Side-chain replacements in an antibody Fv modelled against an ACT domain-containing protein

The target was an ACT domain-containing protein from Xanthomonadaceae.

Target sequence: PVPGQLRHFRFAPRVEFSESAGGRRTRISLVAPDRPGLLADVAHVLRMQHLRVHDARIATFGERAEDQFQITDEHDRPLSESARQALRDALCACLDPV

Starting Fv, with each chain numbered sequentially: VH: QVQLVQSGAEVKKPGSSVKVSCKASGGTIDYSTISWVRQAPGQGLEWMGWIFSILDLRNYAQKFQGRVIITADESSNTAYMELNSLKSEDTAVYYCAKGLDFSKQYETISHPGAFAIWGQGTMVTVSS VL: DIVLTQTPLSLPVSLGDQASISCRSSQSLLYSNGNTYLHWYLQKPGQSPKLLIYKVSNRDSGVPDRFSGSGSGTDFTLKISRVEAEDLGVYFCSQTFNSESITFGAGTKLELK

Backbone model:
Amino acid sequence: PVPGQLRHFRFAPRVEFSESAGGRRTRISLVAPDRPGLLADVAHVLRMQHLRVHDARIATFGERAEDQFQITDEHDRPLSESARQALRDALCACLDPV
Amino acid sequence: QVQLVQSGAEVKKPGSSVKVSCKASGGTIDYSTISWVRQAPGQGLEWMGWIFSILDLRNYAQKFQGRVIITADESSNTAYMELNSLKSEDTAVYYCAKGLDFSKQYETISHPGAFAIWGQGTMVTVSS
Amino acid sequence: DIVLTQTPLSLPVSLGDQASISCRSSQSLLYSNGNTYLHWYLQKPGQSPKLLIYKVSNRDSGVPDRFSGSGSGTDFTLKISRVEAEDLGVYFCSQTFNSESITFGAGTKLELK
Repeated sequence: PVPGQLRHFRFAPRVEFSESAGGRRTRISLVAPDRPGLLADVAHVLRMQHLRVHDARIATFGERAEDQFQITDEHDRPLSESARQALRDALCACLDPV
Repeated sequence: QVQLVQSGAEVKKPGSSVKVSCKASGGTIDYSTISWVRQAPGQGLEWMGWIFSILDLRNYAQKFQGRVIITADESSNTAYMELNSLKSEDTAVYYCAKGLDFSKQYETISHPGAFAIWGQGTMVTVSS
Repeated sequence: DIVLTQTPLSLPVSLGDQASISCRSSQSLLYSNGNTYLHWYLQKPGQSPKLLIYKVSNRDSGVPDRFSGSGSGTDFTLKISRVEAEDLGVYFCSQTFNSESITFGAGTKLELK
């Protein structure tokens, strides 16, 4: 269908990483189209990657979700660059609207 | 119109444990914090901890670290609070309380909102 | 821990009086998003606490407009413009600014003279 006929804007999920808690945690900044079950899907990806959540900010602006998570691995260490890339790929695949 | 219904009163001996349940109806517990708050007879309110089950995220008040375990069972829409190594000063009414649904509100787990819905309370009496 | 100090601890009133309850926080409850995480609850005898006002001044659904909250930073006030019999009970302030250490004031008992 033509995008304008759906009355929704579709866009690819965006996942960005930064340091938090003085460098002891990794912050995920997630922007994705909002939908039922979105937080549950994010939680599933984090669990399958064996990551621990220490804090979260959950926000919705119209049809756009903007979530932030402070995470570590199971040993309370921030994520390596390779772990960040694996997580980005899994989250983007999980949250892609198509 | 979410309602929280707690398990019944319990009488326990010192050194034992108690596990209080908090079942939600009219909504799911997955997308909100569930806190446990107690009130000793004639006393004020004392927060014990909370769970945000969908992210497997929990916090406990320092006073109760090592003695309290807060869990949730999504299939039964029920949260639990277990308090171990009971002492007489643990005699209190124990409340569960639900915060706002995070999937529909701009809130952060670090700065959650108010406790909008409370269970009816569960009296736990610890005596020899 | 953030300490909330309520005054008075006991507030005798006659029906129809105005009532004012103070809650002072040991540190600012204002977060960078503009919200202040100070809330008020009423616990009537034999009942669970019920939310009255959240984030300083917002009345919860169904709360009469005779209840109002105000304040900023560390100093907060709950006012009841005309006390009714159903308003009697214990009023608690609470902060959720620190989710790792949520705290309550000691309570203010609103009671008939």

All structures and binding effects described here were computed, and none was measured.

The first round combined heavy-chain L55F and F102N with light-chain Y31A, and predicted affinity fell. Heavy-chain Leu55, in CDR-H2, had rested on target Ala43 and Phe69, and phenylalanine reached Leu39 and Val53 as well. However, Asn102 in CDR-H3 gave up the contact Phe102 had made with target Ile58, light-chain Ala31 lost a faint touch on target Arg57, and heavy-chain Leu57 left target His54. These losses may have outweighed the wider nonpolar contact. The starting design remained the parent.

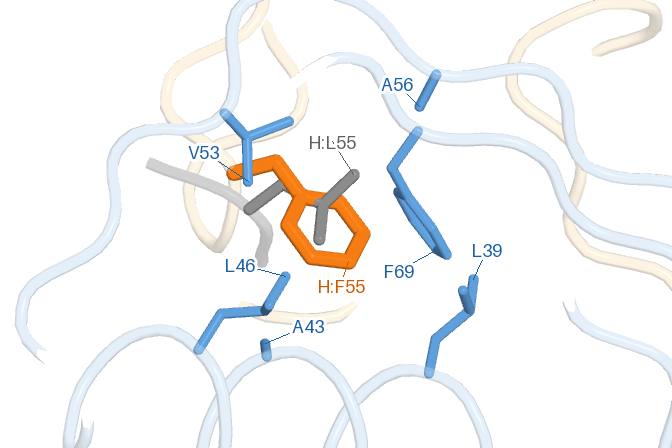
Heavy-chain L55F near target Leu39, Ala43, Val53 and Phe69, with the old side chain in gray, the new one in orange and target residues in blue. Dashes in these pictures mark polar contacts in a single prediction; a bond that most other predictions lack is treated as absent in the text.

Heavy-chain Y31W, I54L and Y106W, tested next, were predicted to diminish binding greatly. In the parent, heavy-chain Tyr31 lay against target Leu39, and Ile54 against Leu39 and Ala40. Tyr106 hydrogen-bonded to target Arg57 and leaned on Ala59 and Phe61. The variant could not be placed reliably on the target, so the cause stayed unclear, and it was dropped.

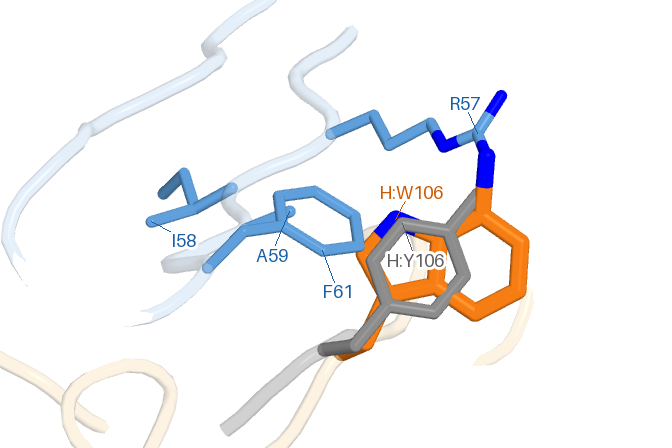
Heavy-chain Y106W with target Arg57, Ile58, Ala59 and Phe61.

Round three paired heavy-chain F52M with L55P and was computed to be strongly unfavorable. Phe52 had touched target Leu39, close to the patch covered by Leu55, but no trustworthy complex emerged after the replacements. Proline shortens the side chain and restricts the backbone, which might have distorted CDR-H2. The parent was kept.

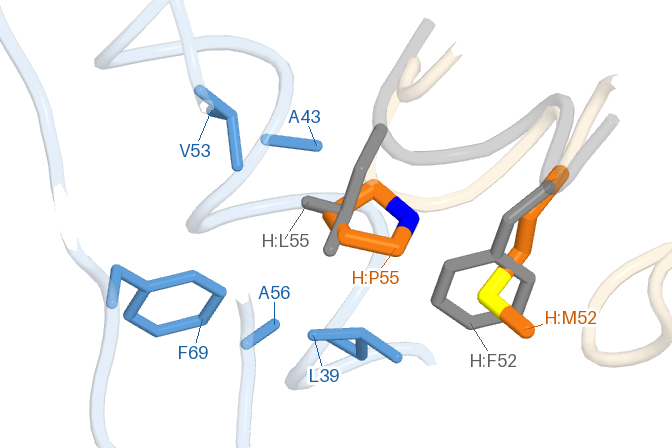
Heavy-chain L55P and F52M beside target Leu39, Ala43 and Phe69.

A variant carrying heavy-chain L55I, Y106F and T108I underperformed in silico and was set aside. Ile55 kept target Ala43 and Phe69 and added Val53, but the Fv shifted on the target. Phe106, lacking the hydroxyl that had bonded to target Arg57, made no lasting contact. Ile108 only brushed target Ile58, whereas Thr108 had bonded to the backbone of Ala56 and lain against Arg57. Losing both polar links may have loosened CDR-H3 from the target strand.

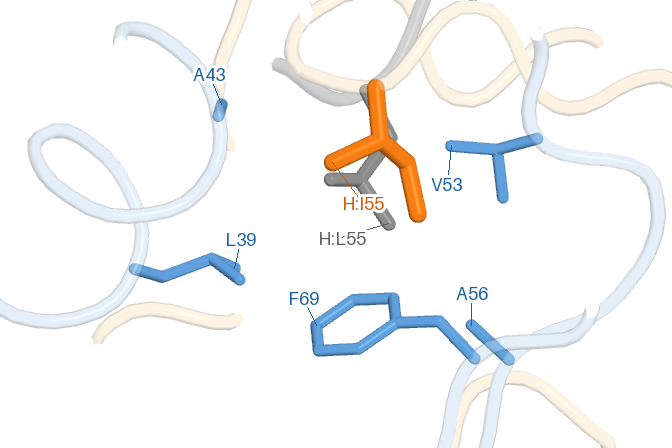
Heavy-chain L55I with target Ala43, Val53 and Phe69.

With heavy-chain I54V, L57A and Y106R in round five, predicted affinity fell. Val54 kept target Leu39 but no longer reached Ala40. Leu57 had spanned target Val53, His54 and Asp55, while alanine merely grazed Val53. Arg106 retained only target Phe61, losing the bond to the like-charged Arg57. Heavy-chain Ile109 gained contact with target Asp55, but Phe52 left Leu39. The shorter CDR-H2 side chains probably covered too little surface, and the parent stood.

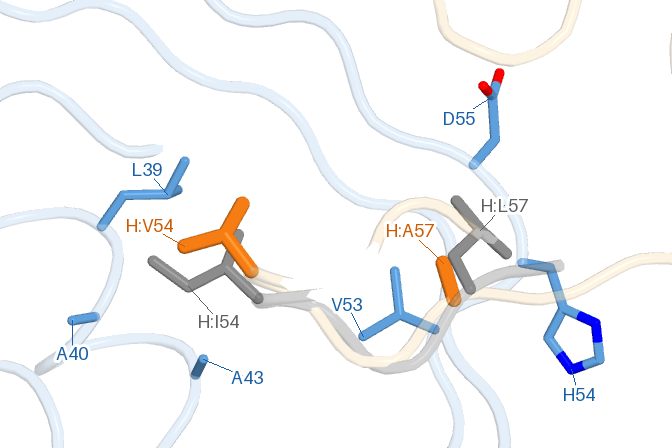
Heavy-chain I54V and L57A near target Leu39, Ala40, Val53, His54 and Asp55.

Round six introduced heavy-chain Y106E, E107F and T108S, which left predicted affinity about the same. Glu106 exchanged the tyrosine's contacts for a salt bridge to target Arg57. Phe107 preserved the backbone hydrogen bond between position 107 and target Ile58, and added side-chain contact with that residue. Ser108 lost the threonine's hydrogen bond and only skimmed the strand, and heavy-chain Phe52 left target Leu39. Gains and losses apparently cancelled, and nothing was carried forward.

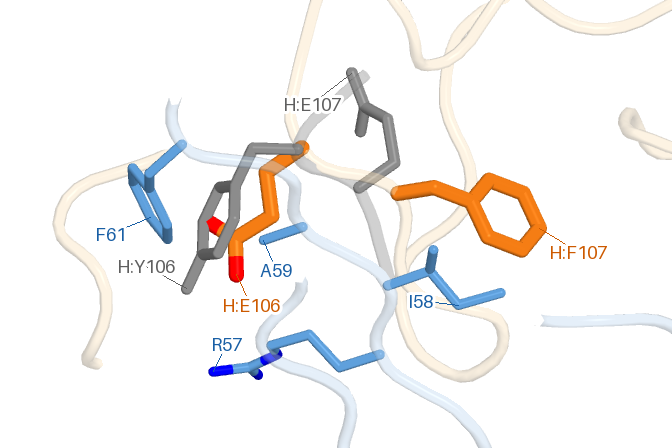
Heavy-chain Y106E and E107F along target Arg57, Ile58, Ala59 and Phe61.

Heavy-chain I54Y together with L57V underperformed by a wide margin in silico and was discarded. The original side chains had covered target Leu39 and Ala40 on the helix and Val53 through Asp55 on a strand. The variant's placement was too uncertain to interpret, although tyrosine may have been too bulky against the helix, or valine too short for the strand.

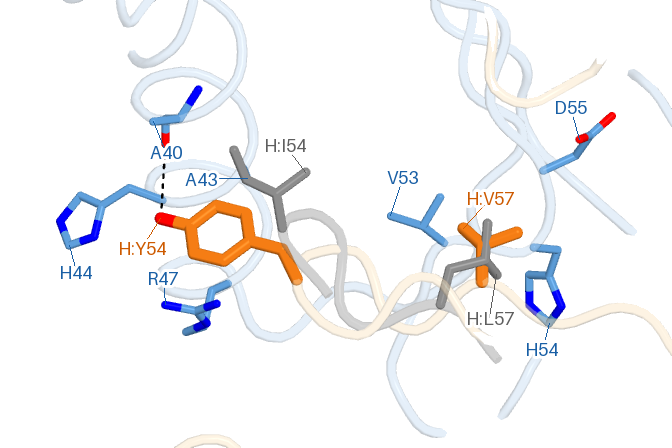
Heavy-chain I54Y and L57V with target Ala40, Ala43, Arg47, Val53 and Asp55.

In round eight, heavy-chain I54M and L55P were joined by light-chain Y31D, and predicted affinity fell steeply. The replacements altered two adjacent nonpolar contacts with the target helix and a marginal one with Arg57, and no dependable complex resulted. Both variants containing heavy-chain Pro55 had now behaved this way, which cast suspicion on proline without isolating it. The parent was unchanged.

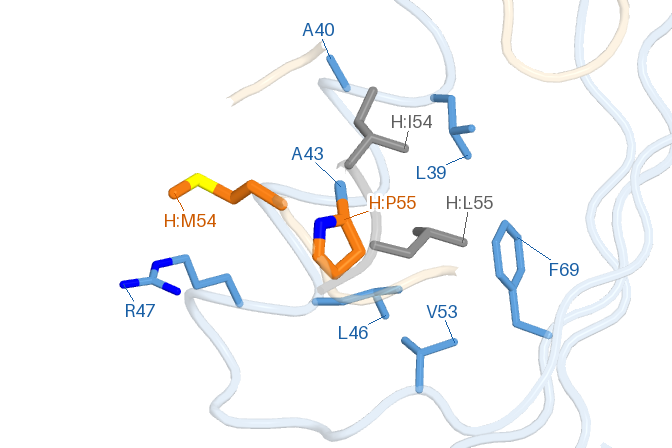
Heavy-chain L55P and I54M near target Leu39, Ala40, Ala43 and Phe69.

Heavy-chain Y106F with light-chain Y31D was computed to be roughly neutral and was not adopted. Neither new residue held a stable contact, despite the possible attraction between aspartate and target Arg57, and heavy-chain Phe52 again left target Leu39. The contacts did not explain why these losses cost so little. The result suggested that Tyr106 was dispensable, and that Y106F alone did not account for round four.

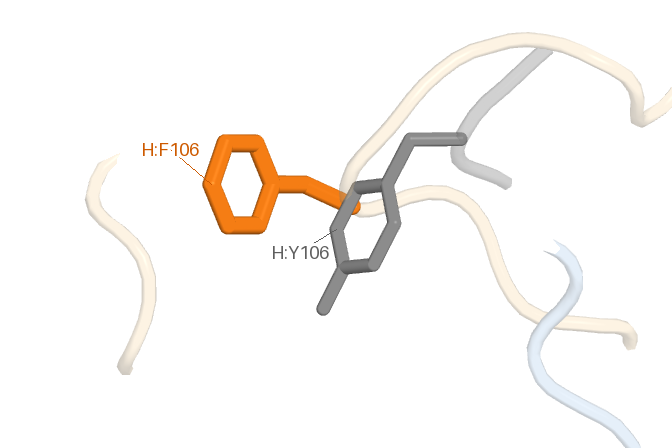
Heavy-chain Y106F, with the old binder laid onto the new pose and no target residue close enough to be drawn.

Round ten, heavy-chain I54L with L57M, was predicted to boost binding. Leu54 kept target Leu39 and Ala40, added Ala43, and formed a hydrogen bond to Arg47 through its backbone. Met57 lay along target Val53 and Asp55 without a steady hold on His54, and heavy-chain Phe52 left Leu39. Leucine branches farther from the backbone than isoleucine and may have fitted the alanine-rich helix face better. Credit belonged to the pair, however, especially as I54L had also been part of round two. This variant became the parent.

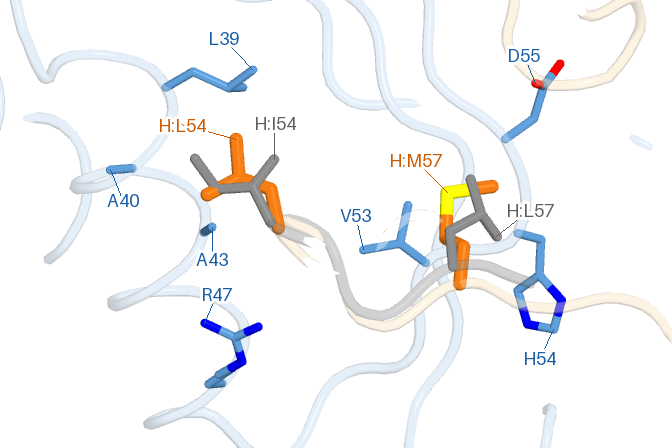
Heavy-chain I54L and L57M with target Leu39, Ala40, Ala43, Arg47, Val53 and Asp55.

On the new parent, heavy-chain Y31D and L54K were computed to be highly unfavorable. Asp31 lost the tyrosine's contact with target Leu39. Lys54 kept Leu39 but gave up Ala40, Ala43 and the bond to Arg47. Charged groups probably suited this largely nonpolar patch poorly, and lysine may also have been repelled by target Arg47. Neither replacement was kept.

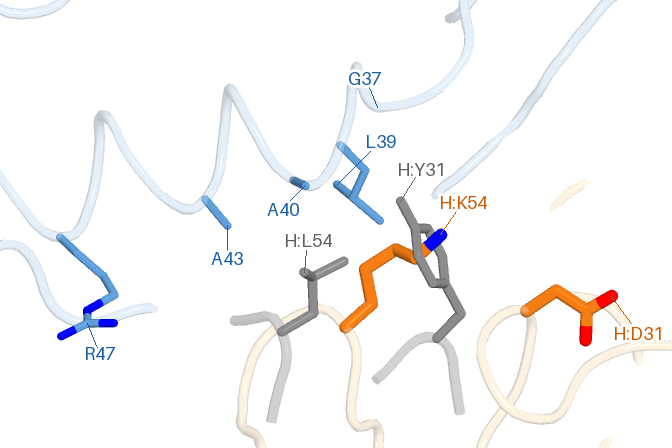
Heavy-chain L54K and Y31D beside target Leu39, Ala40, Ala43 and Arg47.

When heavy-chain F102I, E107F and T108N were made in round twelve, predicted affinity rose. In the parent, all three positions had only grazed the target strand. Ile102 now met target Leu39, which heavy-chain Tyr31 relinquished. Phe107 lay against target Ile58 and formed a backbone-to-backbone hydrogen bond with it, while Asn108 stayed in light contact with Asp55 through Arg57. Heavy-chain Ile109 also gained target Asp55. Nonpolar contact next to backbone pairing plausibly steadied CDR-H3, although E107F had brought no net gain among different partners in round six. All three replacements passed into the next parent.

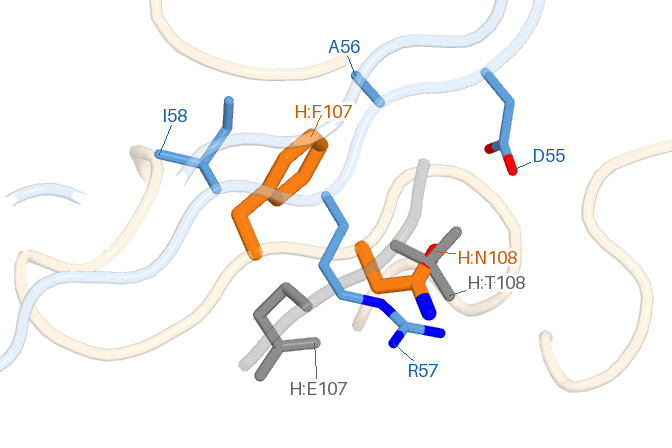
Heavy-chain E107F and T108N along target Asp55, Ala56, Arg57 and Ile58.

Heavy-chain I34V and I109V followed, with little change in predicted affinity, and were not retained. Position 34, in CDR-H1, had no persistent target contact with either side chain. Val109 lost the isoleucine's contact with target Asp55 but still rested on Ala56 and paired with its backbone. The Ala56 interactions thus seemed to matter more than the extra carbon.

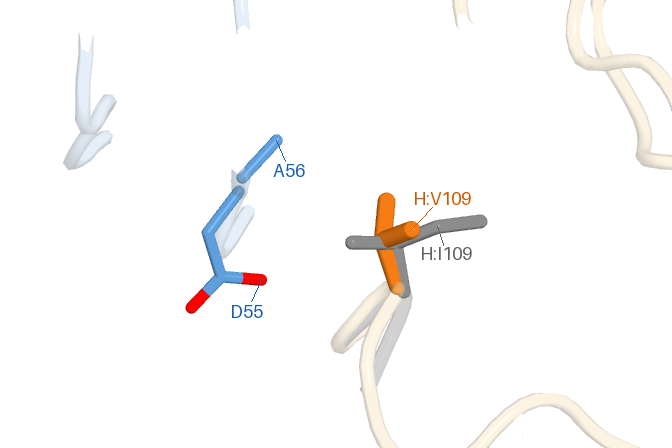
Heavy-chain I109V with target Asp55 and Ala56.

Round fourteen combined heavy-chain Y31K with light-chain Y31H and was predicted to diminish binding. In this parent, the heavy-chain tyrosine just brushed target Ala40, while the light-chain tyrosine, in CDR-L1, hydrogen-bonded to target Arg57. Neither substitute maintained a contact. Histidine may have been too short to reach the arginine, but the two effects could not be separated. Both tyrosines stayed.

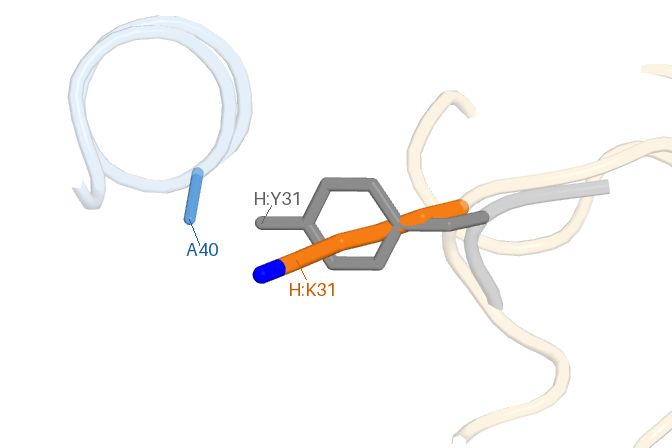
Heavy-chain Y31K near target Ala40.

Heavy-chain Y31V and K104L with light-chain Y31W likewise underperformed in silico, leaving the parent in place. Heavy-chain Val31 lost the slight touch on target Ala40, and position 104 had no stable contact before or after. Light-chain Trp31 remained aromatic but lacked the hydroxyl and made no bond to target Arg57. As in the preceding round, losing that bond without a substitute may have contributed.

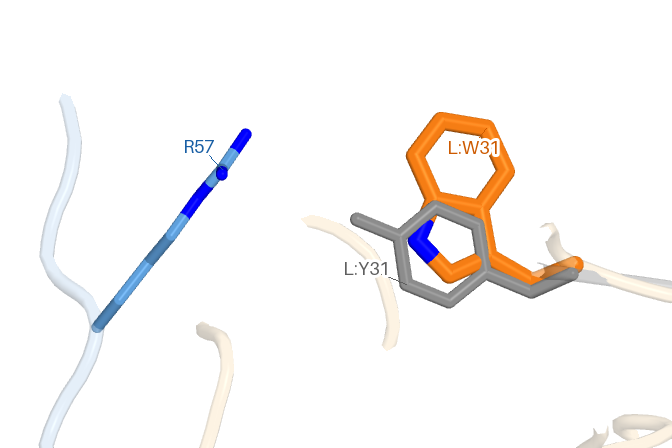
Light-chain Y31W near target Arg57.

In round sixteen, heavy-chain Q105G, Y106E and S110K were computed to be about neutral. Gln105 had only skimmed target Ile58, whereas Gly105 paired with the backbone of Thr60. Glu106 traded contact with target Ala59 for a salt bridge to Arg57, and the bond from light-chain Tyr31 to that arginine disappeared. Lys110 formed a salt bridge with target Asp55 in place of the serine's hydrogen bond. The charge pairs largely replaced existing polar links, which may explain the absence of a gain. The parent was retained.

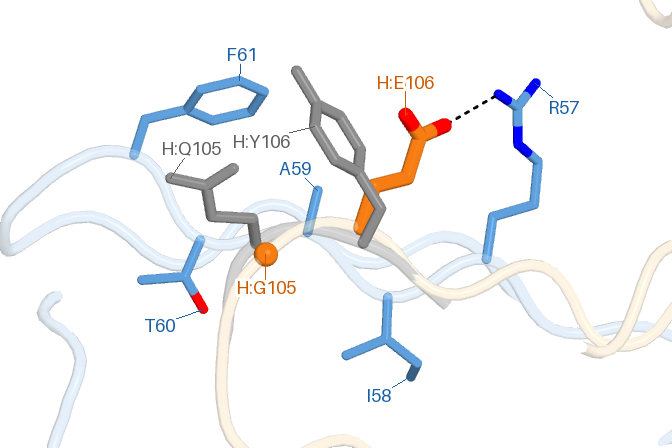
Heavy-chain Y106E and Q105G along target Arg57, Ile58, Ala59, Thr60 and Phe61.

Heavy-chain Q105G paired with I109V performed on a par with the parent in silico and was not taken forward. Gly105 again bonded to the backbone of target Thr60, and Val109 kept its interactions with Ala56 while losing Asp55. Since I109V had also been tolerated in round thirteen, the added backbone bond appeared to bring little.

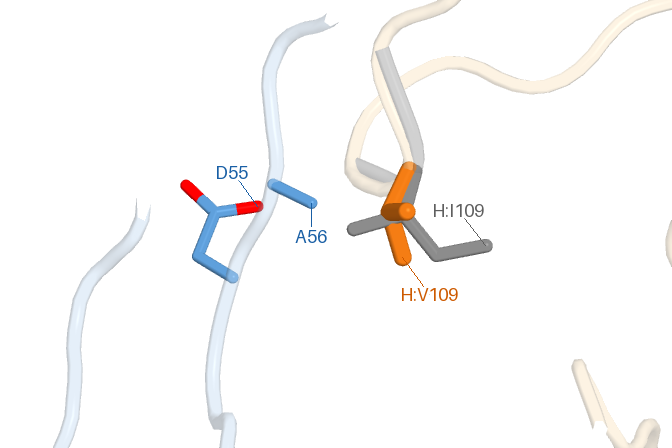
Heavy-chain I109V beside target Asp55 and Ala56.

The best design was the round-twelve variant, carrying heavy-chain I54L, L57M, F102I, E107F and T108N. Its interface was modelled with confidence, and its predicted affinity was far above that of the starting Fv.

Final sequence: VH: QVQLVQSGAEVKKPGSSVKVSCKASGGTIDYSTISWVRQAPGQGLEWMGWIFSLLDMRNYAQKFQGRVIITADESSNTAYMELNSLKSEDTAVYYCAKGLDISKQYFNISHPGAFAIWGQGTMVTVSS VL: DIVLTQTPLSLPVSLGDQASISCRSSQSLLYSNGNTYLHWYLQKPGQSPKLLIYKVSNRDSGVPDRFSGSGSGTDFTLKISRVEAEDLGVYFCSQTFNSESITFGAGTKLELK

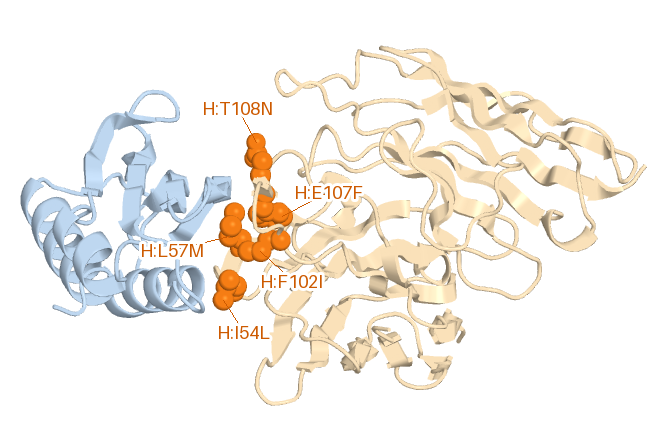
The whole final complex, with the target in pale blue, the binder in pale orange and the side chains that differ from the start as orange spheres.

Taken together, the predictions favored nonpolar cover for the target helix and backbone pairing with the Asp55 to Ala59 strand. On the helix side, they favored medium-sized aliphatic residues: heavy-chain Leu54 over target Leu39, Ala40 and Ala43, with its backbone bonded to Arg47, Leu55 on target Ala43 and Phe69, and Ile102 on target Leu39. Heavy-chain Met57 supplied a long side chain across target Val53, Asp55 and, in the final model, His54.

Along the strand, heavy-chain Phe107 and Ile109 combined nonpolar contact with backbone hydrogen bonds to target Ile58 and Ala56, respectively, and valine served about as well at 109. The target's charged residues were adequately met by hydroxyl groups, heavy-chain Ser110 for Asp55 and light-chain Tyr31 for Arg57, and variants with salt bridges there offered no computed advantage. Heavy-chain Tyr106 rested on target Ala59 but appeared replaceable by phenylalanine or glutamate.

The predictions disfavored variants with proline at heavy-chain position 55, tyrosine or lysine at 54, shortened side chains at 54 and 57, or a replacement for heavy-chain Tyr31, as well as those that left target Arg57 without a polar partner once light-chain Tyr31 had engaged it. Because every round changed more than one residue, these preferences applied more securely to the combinations than to any single replacement.